Scientist: A glutamate on one of the target's helices stands out at this site, an acidic spot among largely hydrophobic neighbours. The target is holo-[acyl-carrier-protein] synthase from Eggerthellaceae, and the binder is a nanobody, numbered sequentially along its chain.

Target sequence: MIIGIGTDILEHEQLAALDGKWDDAFFRRTFTPAEHAEALASTNPLHYFAGRFCVKESVIKAFNGWAETAQMKDIETLSDPTGEPRVYMRGALEGVLPDDTHVHVSISHDKHFSVAFVVGERP

Starting nanobody: EVQLVESGGGLVQPGGSLRLSCAASGRTDGIRELGWFRQAPGKGRELVASIFRSVGDTYYPDSVEGRFTISRDNAKRMVYLQMNSLRAEDTAVYYCAASAGVYFGKLPDYWGQGTQVTVSS

Colleague: That glutamate is Glu57. The binder's Arg32, in CDR1, forms salt bridges with it and with the target's Asp8. CDR2 lies against the target's Phe26, Arg29, Phe53 and Met72, while CDR3 reaches Gln14, Leu15 and Phe26. All structures and outcomes here come from computer prediction, and none from measurement.

Scientist: The first trial makes two CDR2 swaps, V55A and D57T. Do they damage the interface?

Colleague: No, they likely benefit binding, and the variant becomes the running best. The smaller Ala55 keeps contact with the target's Met72 but gives up Ile60 and Ala70. The binder's Thr57 retains a hydrogen bond to the Met72 backbone and trades packing on Gln71 for Arg29 and Met72. Between them, Gly56 gains a backbone hydrogen bond with the target's Ala70, though Arg32 loses contact with Phe53. The loop may sit closer, but neither swap can be credited alone.

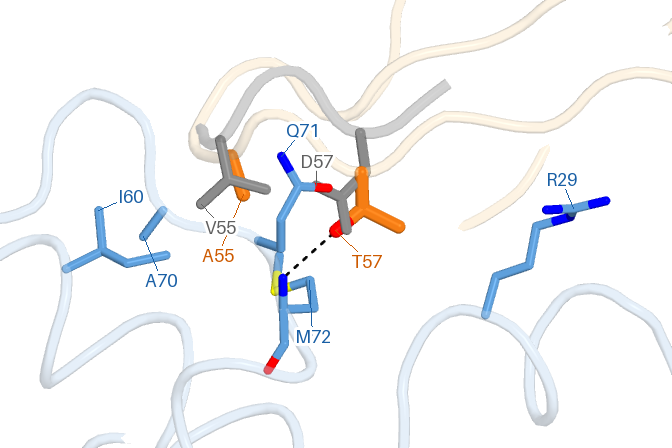
V55A and D57T near the target's Arg29, Ile60, Ala70 and Met72, with old side chains gray, new ones orange and target residues blue. The close-ups each come from a single predicted structure, whose polar contacts are dashed; the text follows the consensus of the predictions, so the two can differ.

Scientist: Suppose I claim that the R32Q variant and the running best bind about equally. True or false?

Colleague: False; the variant is predicted to bind far worse, and no reliable bound structure emerges. Arg32 pairs with the target's Asp8 and Glu57 and hydrogen-bonds to the Ile9 backbone. Glutamine is shorter and neutral, so it presumably leaves both acids without a counter-charge.

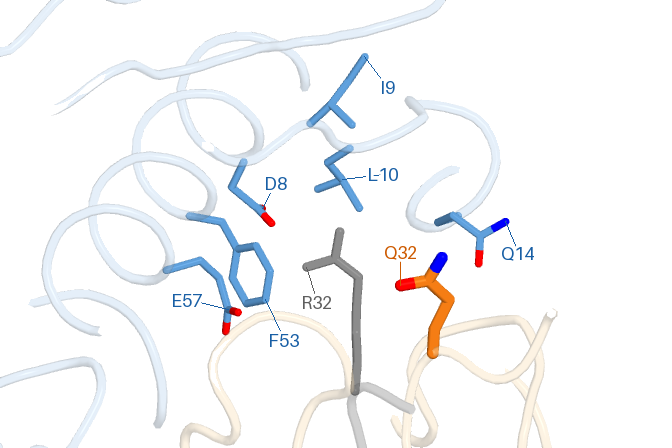
R32Q beside the target's Asp8, Ile9 and Glu57.

Scientist: Is R32F with T58S a gain or a loss?

Colleague: Seemingly a large loss, with the binder's placement uncertain. Phenylalanine offers the target's acids neither charge nor hydrogen bonds. The binder's Thr58, in CDR2, only grazes the target's Arg29, so losing Arg32 is the likelier cause.

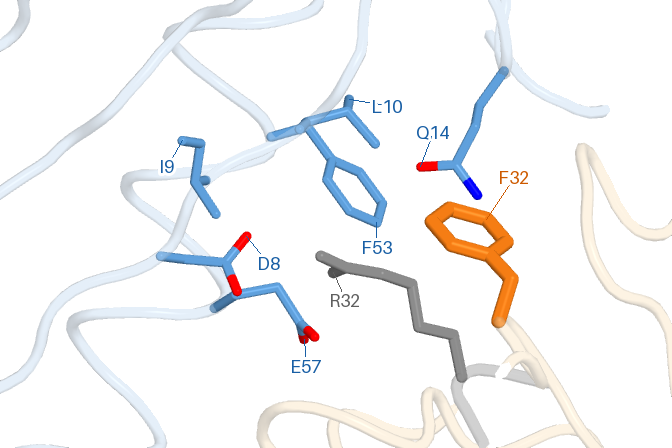
R32F with the target's Asp8, Phe53 and Glu57.

Scientist: Does S54A, in CDR2, strengthen or weaken the complex?

Colleague: It is predicted to weaken it. Ser54 hydrogen-bonds to the target's Glu57, whereas alanine just rests against Ile60. The binder's Thr57 gains a hydrogen bond to the target's Gln71, but that apparently does not make up for the missing hydroxyl.

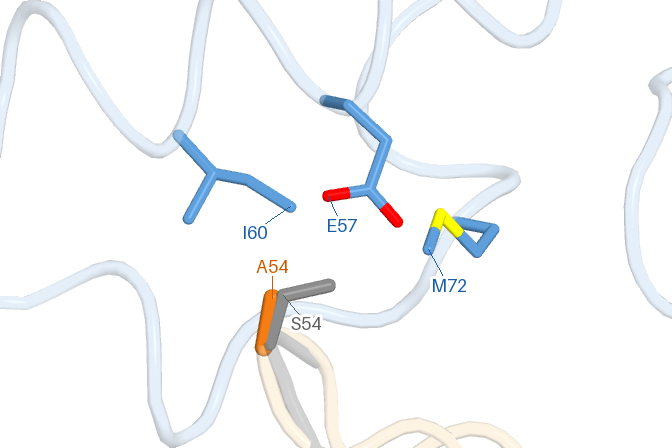
S54A near the target's Glu57, Ile60 and Met72.

Scientist: I need a binder at least as good as the running best. Does F52Y with S54D clear that bar?

Colleague: No, its predicted binding falls far short. Phe52, in CDR2, nestles among the target's Phe26, Phe53 and Met72. Tyrosine adds a hydrogen bond to Thr30 but loses Phe26. The binder's Asp54 gives up the bond to Glu57 and hardly reaches Ile60. An acid seems a poor partner for that glutamate, although either swap could contribute.

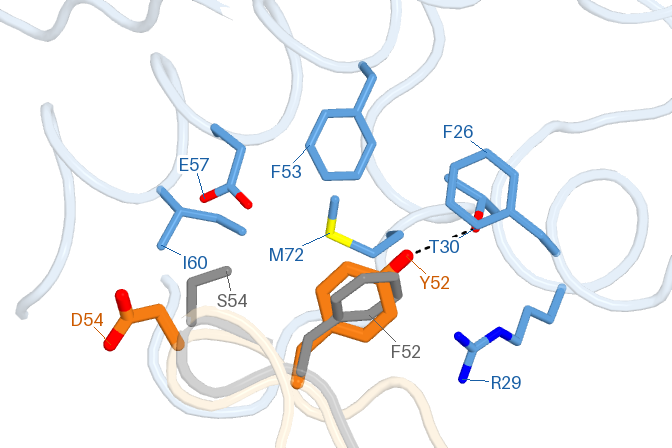
F52Y and S54D among the target's Phe26, Thr30, Phe53, Glu57 and Met72.

Scientist: Does Y103R, in CDR3, impair binding?

Colleague: Yes, predicted binding is impaired. Tyr103 lies against the target's Leu18 and Phe26, and arginine exchanges that packing for a salt bridge with Asp24. Covering the hydrophobic patch appears to be worth more than the new charge pair.

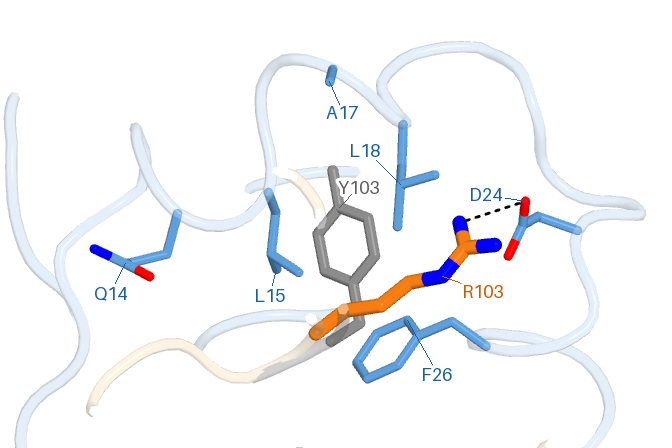
Y103R near the target's Leu18, Asp24 and Phe26.

Scientist: Can you tell me whether F52D with T57I damages the interface?

Colleague: Yes, binding likely suffers greatly, and the prediction settles on no clear arrangement. Aspartate replaces the binder's ring with a charge where the target presents Phe26, Phe53 and Met72. Isoleucine removes the hydroxyl of the binder's Thr57 and adds bulk near the target's Arg29. Both are plausible causes.

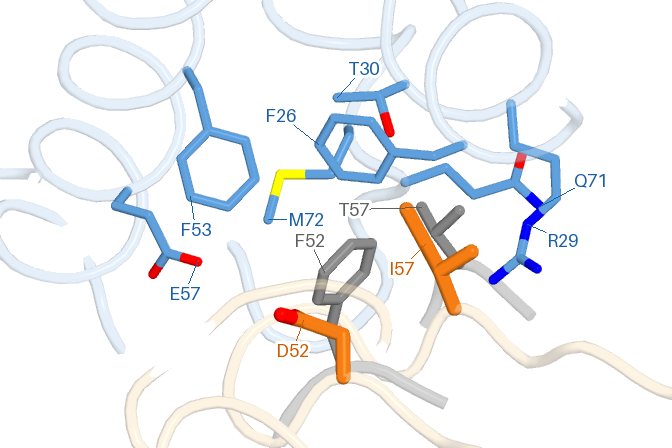
F52D and T57I with the target's Phe26, Arg29, Phe53 and Met72.

Scientist: True or false: the variant with R32Y and T57Q binds about as well as the running best?

Colleague: False; it is expected to bind far worse, and its position on the target is unresolved. Tyrosine can donate a hydrogen bond but cannot reproduce the salt bridges to the target's Asp8 and Glu57. Glutamine lengthens a binder side chain that sits against Arg29 and Met72, though its share of the loss is unknown.

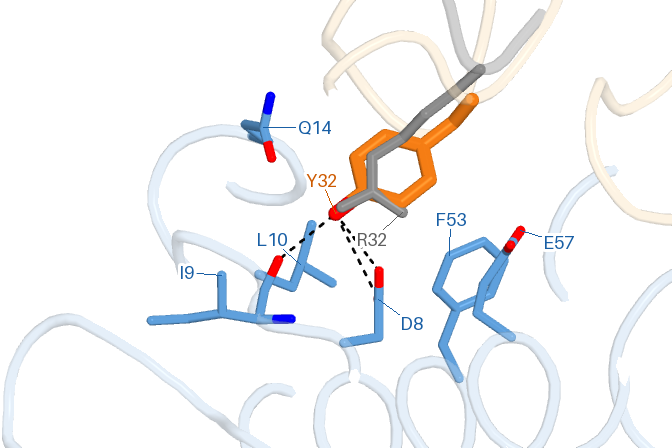
R32Y beside the target's Asp8, Ile9 and Glu57.

Scientist: Would you call R32N with G101N a gain or a loss?

Colleague: A large predicted loss, without a trustworthy model of the complex. Asn32 is short and uncharged, which probably leaves the target's acids unpaired again. Gly101, in CDR3, merely brushes the target's Gln14, and this trial says little about adding a side chain there.

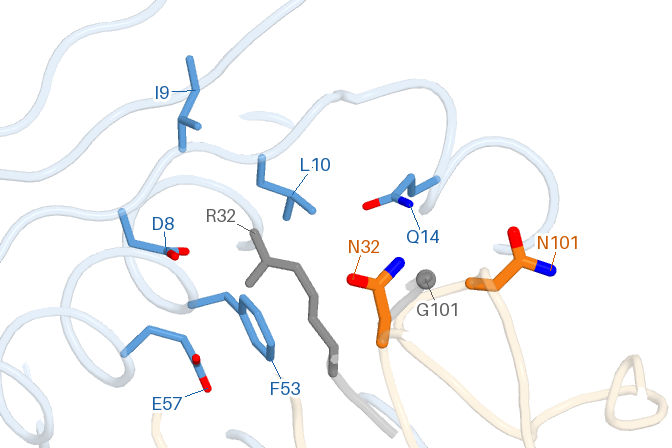
R32N and G101N near the target's Asp8, Gln14 and Glu57.

Scientist: Is the complex stronger or weaker with V102P, in CDR3?

Colleague: Stronger, by prediction, so this becomes the running best. Proline touches the same target residues as valine does in the preceding best design: Leu10, Leu15, Phe26 and Phe53. Elsewhere, Arg32 regains the target's Phe53, and the binder's Thr57 gains a hydrogen bond to Gln71 while losing its packing on Met72. Proline's own contacts do not explain the gain, but its ring may hold the loop in a shape that fits.

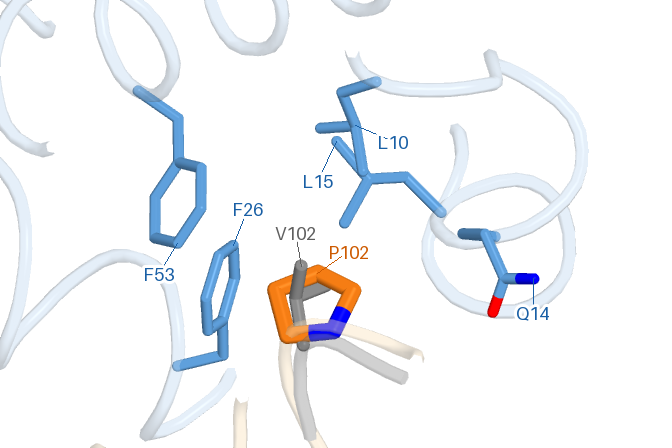
V102P among the target's Leu10, Leu15, Phe26 and Phe53.

Scientist: Does the variant with S54D and Y59M at least match the running best?

Colleague: No, it is predicted to fall well short. Met59, in CDR2, keeps tyrosine's contacts with the target's Ala25 and Arg29. Asp54, however, replaces a hydrogen bond to the target's Glu57 with a negative charge close beside it. The binder's Thr57 also exchanges its Gln71 bond for packing on Met72, and Tyr103 loses the target's Leu15. Repulsion is the likeliest explanation, though Y59M is not tested alone.

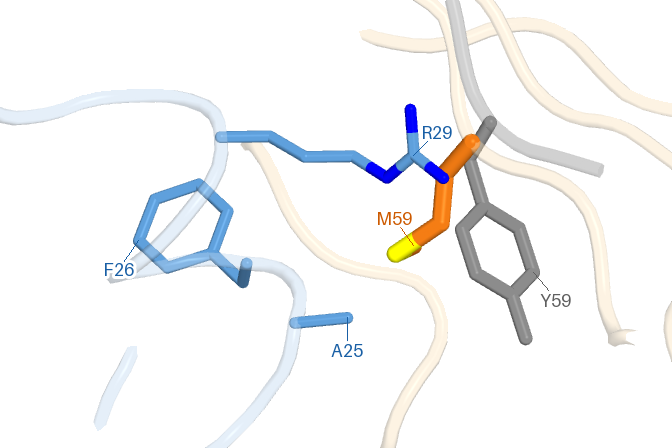
Y59M beside the target's Ala25, Phe26 and Arg29.

Scientist: Do T57L and Y103E impair binding?

Colleague: Yes, severely in the prediction, which yields no dependable complex. The binder's Thr57 hydrogen-bonds to the target's Gln71 and the Met72 backbone, and leucine is bulkier with no polar group. Glutamate puts a charge where Tyr103 covers the target's Leu15, Leu18 and Phe26. Either change could be costly.

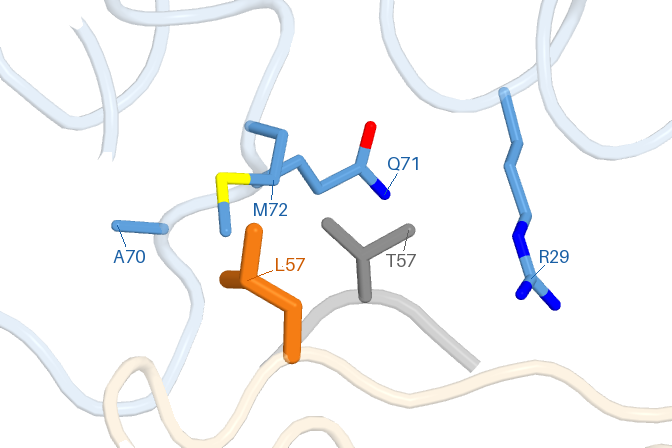
T57L near the target's Arg29, Gln71 and Met72.

Scientist: Would G56R with P108A damage the interface?

Colleague: No, the pair likely helps binding, and both swaps carry forward into the running best. Arg56 keeps glycine's backbone hydrogen bond with the target's Ala70, while adding packing on Thr69 and a hydrogen bond to the Glu68 backbone. Its long side chain thus extends the interface along a target loop. Position 108, in CDR3, has no consistent target contact before or after. That points toward Arg56, but an indirect effect of Ala108 remains possible.

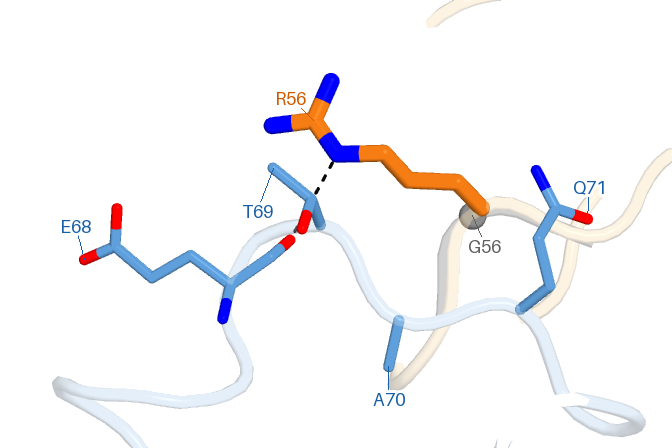
G56R along the target's Glu68, Thr69 and Ala70.

Scientist: Here is another claim: T57L with Y103M leaves binding about the same. True or false?

Colleague: False; predicted binding is far worse, and the binder finds no convincing placement. Leucine again removes the hydroxyl near the target's Gln71. Methionine is hydrophobic but lacks the flat ring that Tyr103 lays against the target's Leu15, Leu18 and Phe26. Two failures with T57L make it suspect, but both also replace Tyr103.

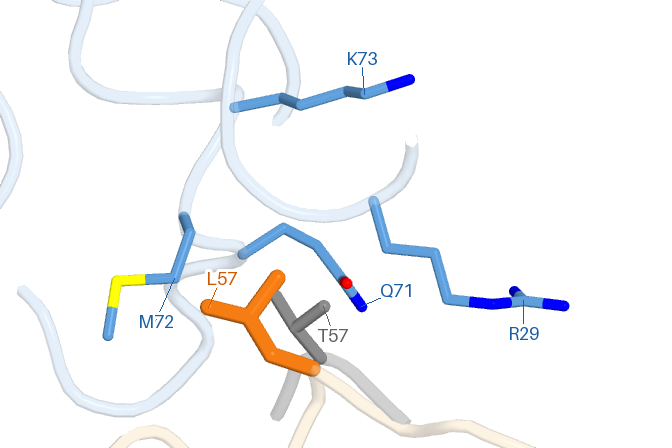
T57L, overlaid on the earlier design's pose, near the target's Arg29, Gln71 and Met72.

Scientist: In your view, is P102M a gain or a loss?

Colleague: Seemingly a large loss. Methionine still contacts the target's Leu10, Leu15, Phe26 and Phe53, but the binder's Arg32 loses Phe53 and its Tyr103 loses Leu15. Since proline and valine each fare better than their longer counterpart would suggest from contacts alone, I infer that this pocket suits a compact side chain that leaves its neighbours undisturbed.

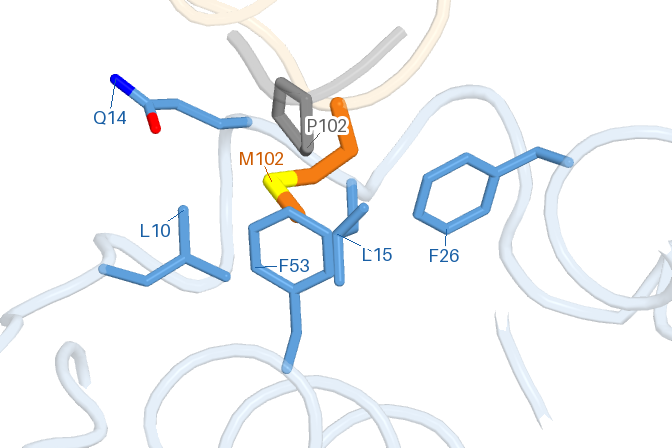
P102M among the target's Leu10, Leu15, Phe26 and Phe53.

Scientist: Does combining R56M and Y103R strengthen or weaken the complex?

Colleague: It weakens it, as modelled. Met56 keeps the contacts with the target's Thr69 and Ala70 but loses the hydrogen bond to Glu68. Arg103 bridges to the target's Asp24 and this time retains Leu18 and Phe26, though not Leu15. Y103R is unfavorable by itself, so the cost of R56M is unclear.

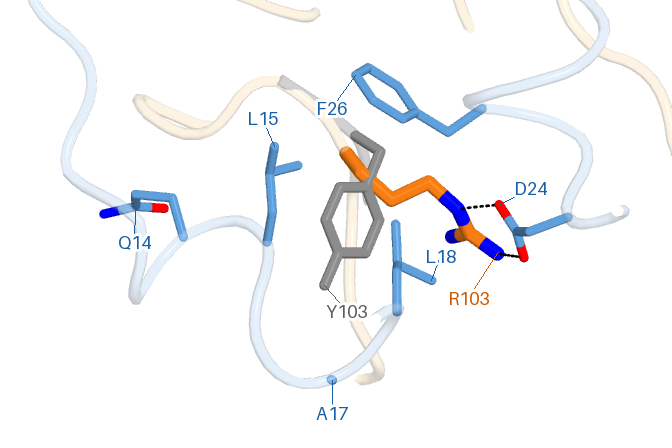
Y103R with the target's Leu15, Leu18, Asp24 and Phe26.

Scientist: Is the Y103F variant at least as good as the running best?

Colleague: No, it falls short in predicted binding. Phenylalanine keeps the target's Leu18 but loses Leu15 and Phe26. The binder's Pro102 also loses Leu10, while Gly101 gains a backbone hydrogen bond to Gln14. Tyrosine shows no hydrogen bond to the target, so its hydroxyl may matter indirectly, by positioning the ring or the loop.

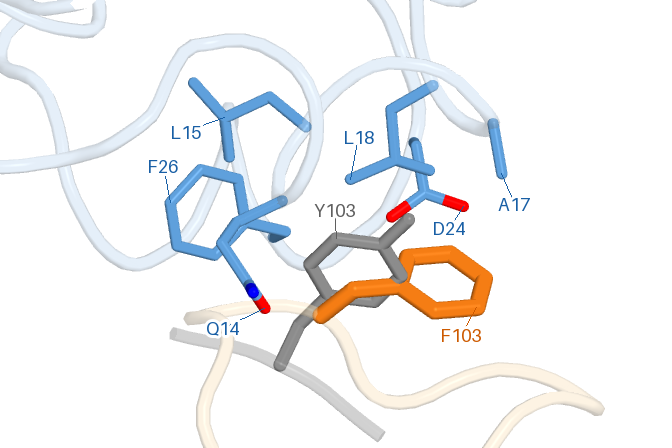
Y103F near the target's Leu15, Leu18 and Phe26.

Scientist: Is binding impaired by R32Y with R56W?

Colleague: Yes, it is predicted to be badly impaired, with no credible bound arrangement. Tyr32 removes the charge that pairs with the target's Asp8 and Glu57. Tryptophan puts a bulky ring where Arg56 reaches the target's Glu68 backbone. Every replacement of Arg32 fares this poorly, so little can be inferred about Trp56.

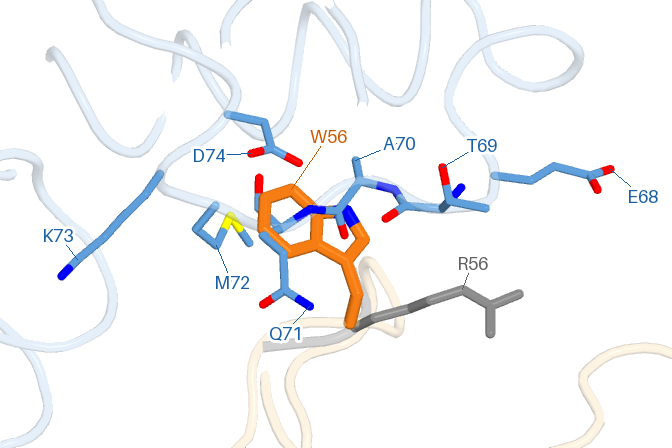
R56W, overlaid on the earlier design's pose, beside the target's Glu68, Thr69 and Ala70.

Scientist: Which design comes out best overall?

Colleague: The one carrying V55A, G56R, D57T, V102P and P108A. It is predicted to bind far better than the start, and its interface is modelled with confidence.

Final nanobody: EVQLVESGGGLVQPGGSLRLSCAASGRTDGIRELGWFRQAPGKGRELVASIFRSARTTYYPDSVEGRFTISRDNAKRMVYLQMNSLRAEDTAVYYCAASAGPYFGKLADYWGQGTQVTVSS

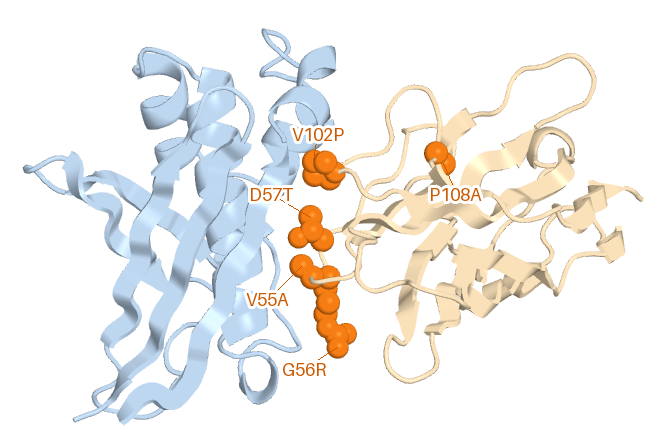
The whole final complex, with the target pale blue, the binder pale orange and side chains that differ from the start as orange spheres.

Scientist: What does this target want from a binder?

Colleague: The predictions favor arginine at binder position 32, facing the target's Asp8 and Glu57, supported by a small hydrogen-bond donor, Ser54. On the hydrophobic surface around the target's Phe26, they favor a compact, rigid Pro102 and the ring and hydroxyl of Tyr103. The best design also keeps Phe52 there and Tyr59 against the target's Ala25 and Arg29, though neither is tested alone. Along the target's stretch from Glu68 to Met72, they favor a small Ala55, a long polar Arg56 and a short polar Thr57, on evidence from paired swaps.

They argue against a neutral residue at binder position 32, an acid at 54, a long side chain at 102, and trading the packing of Tyr103 for a salt bridge. More tentatively, they discourage a charge at 52 or extra bulk at 57.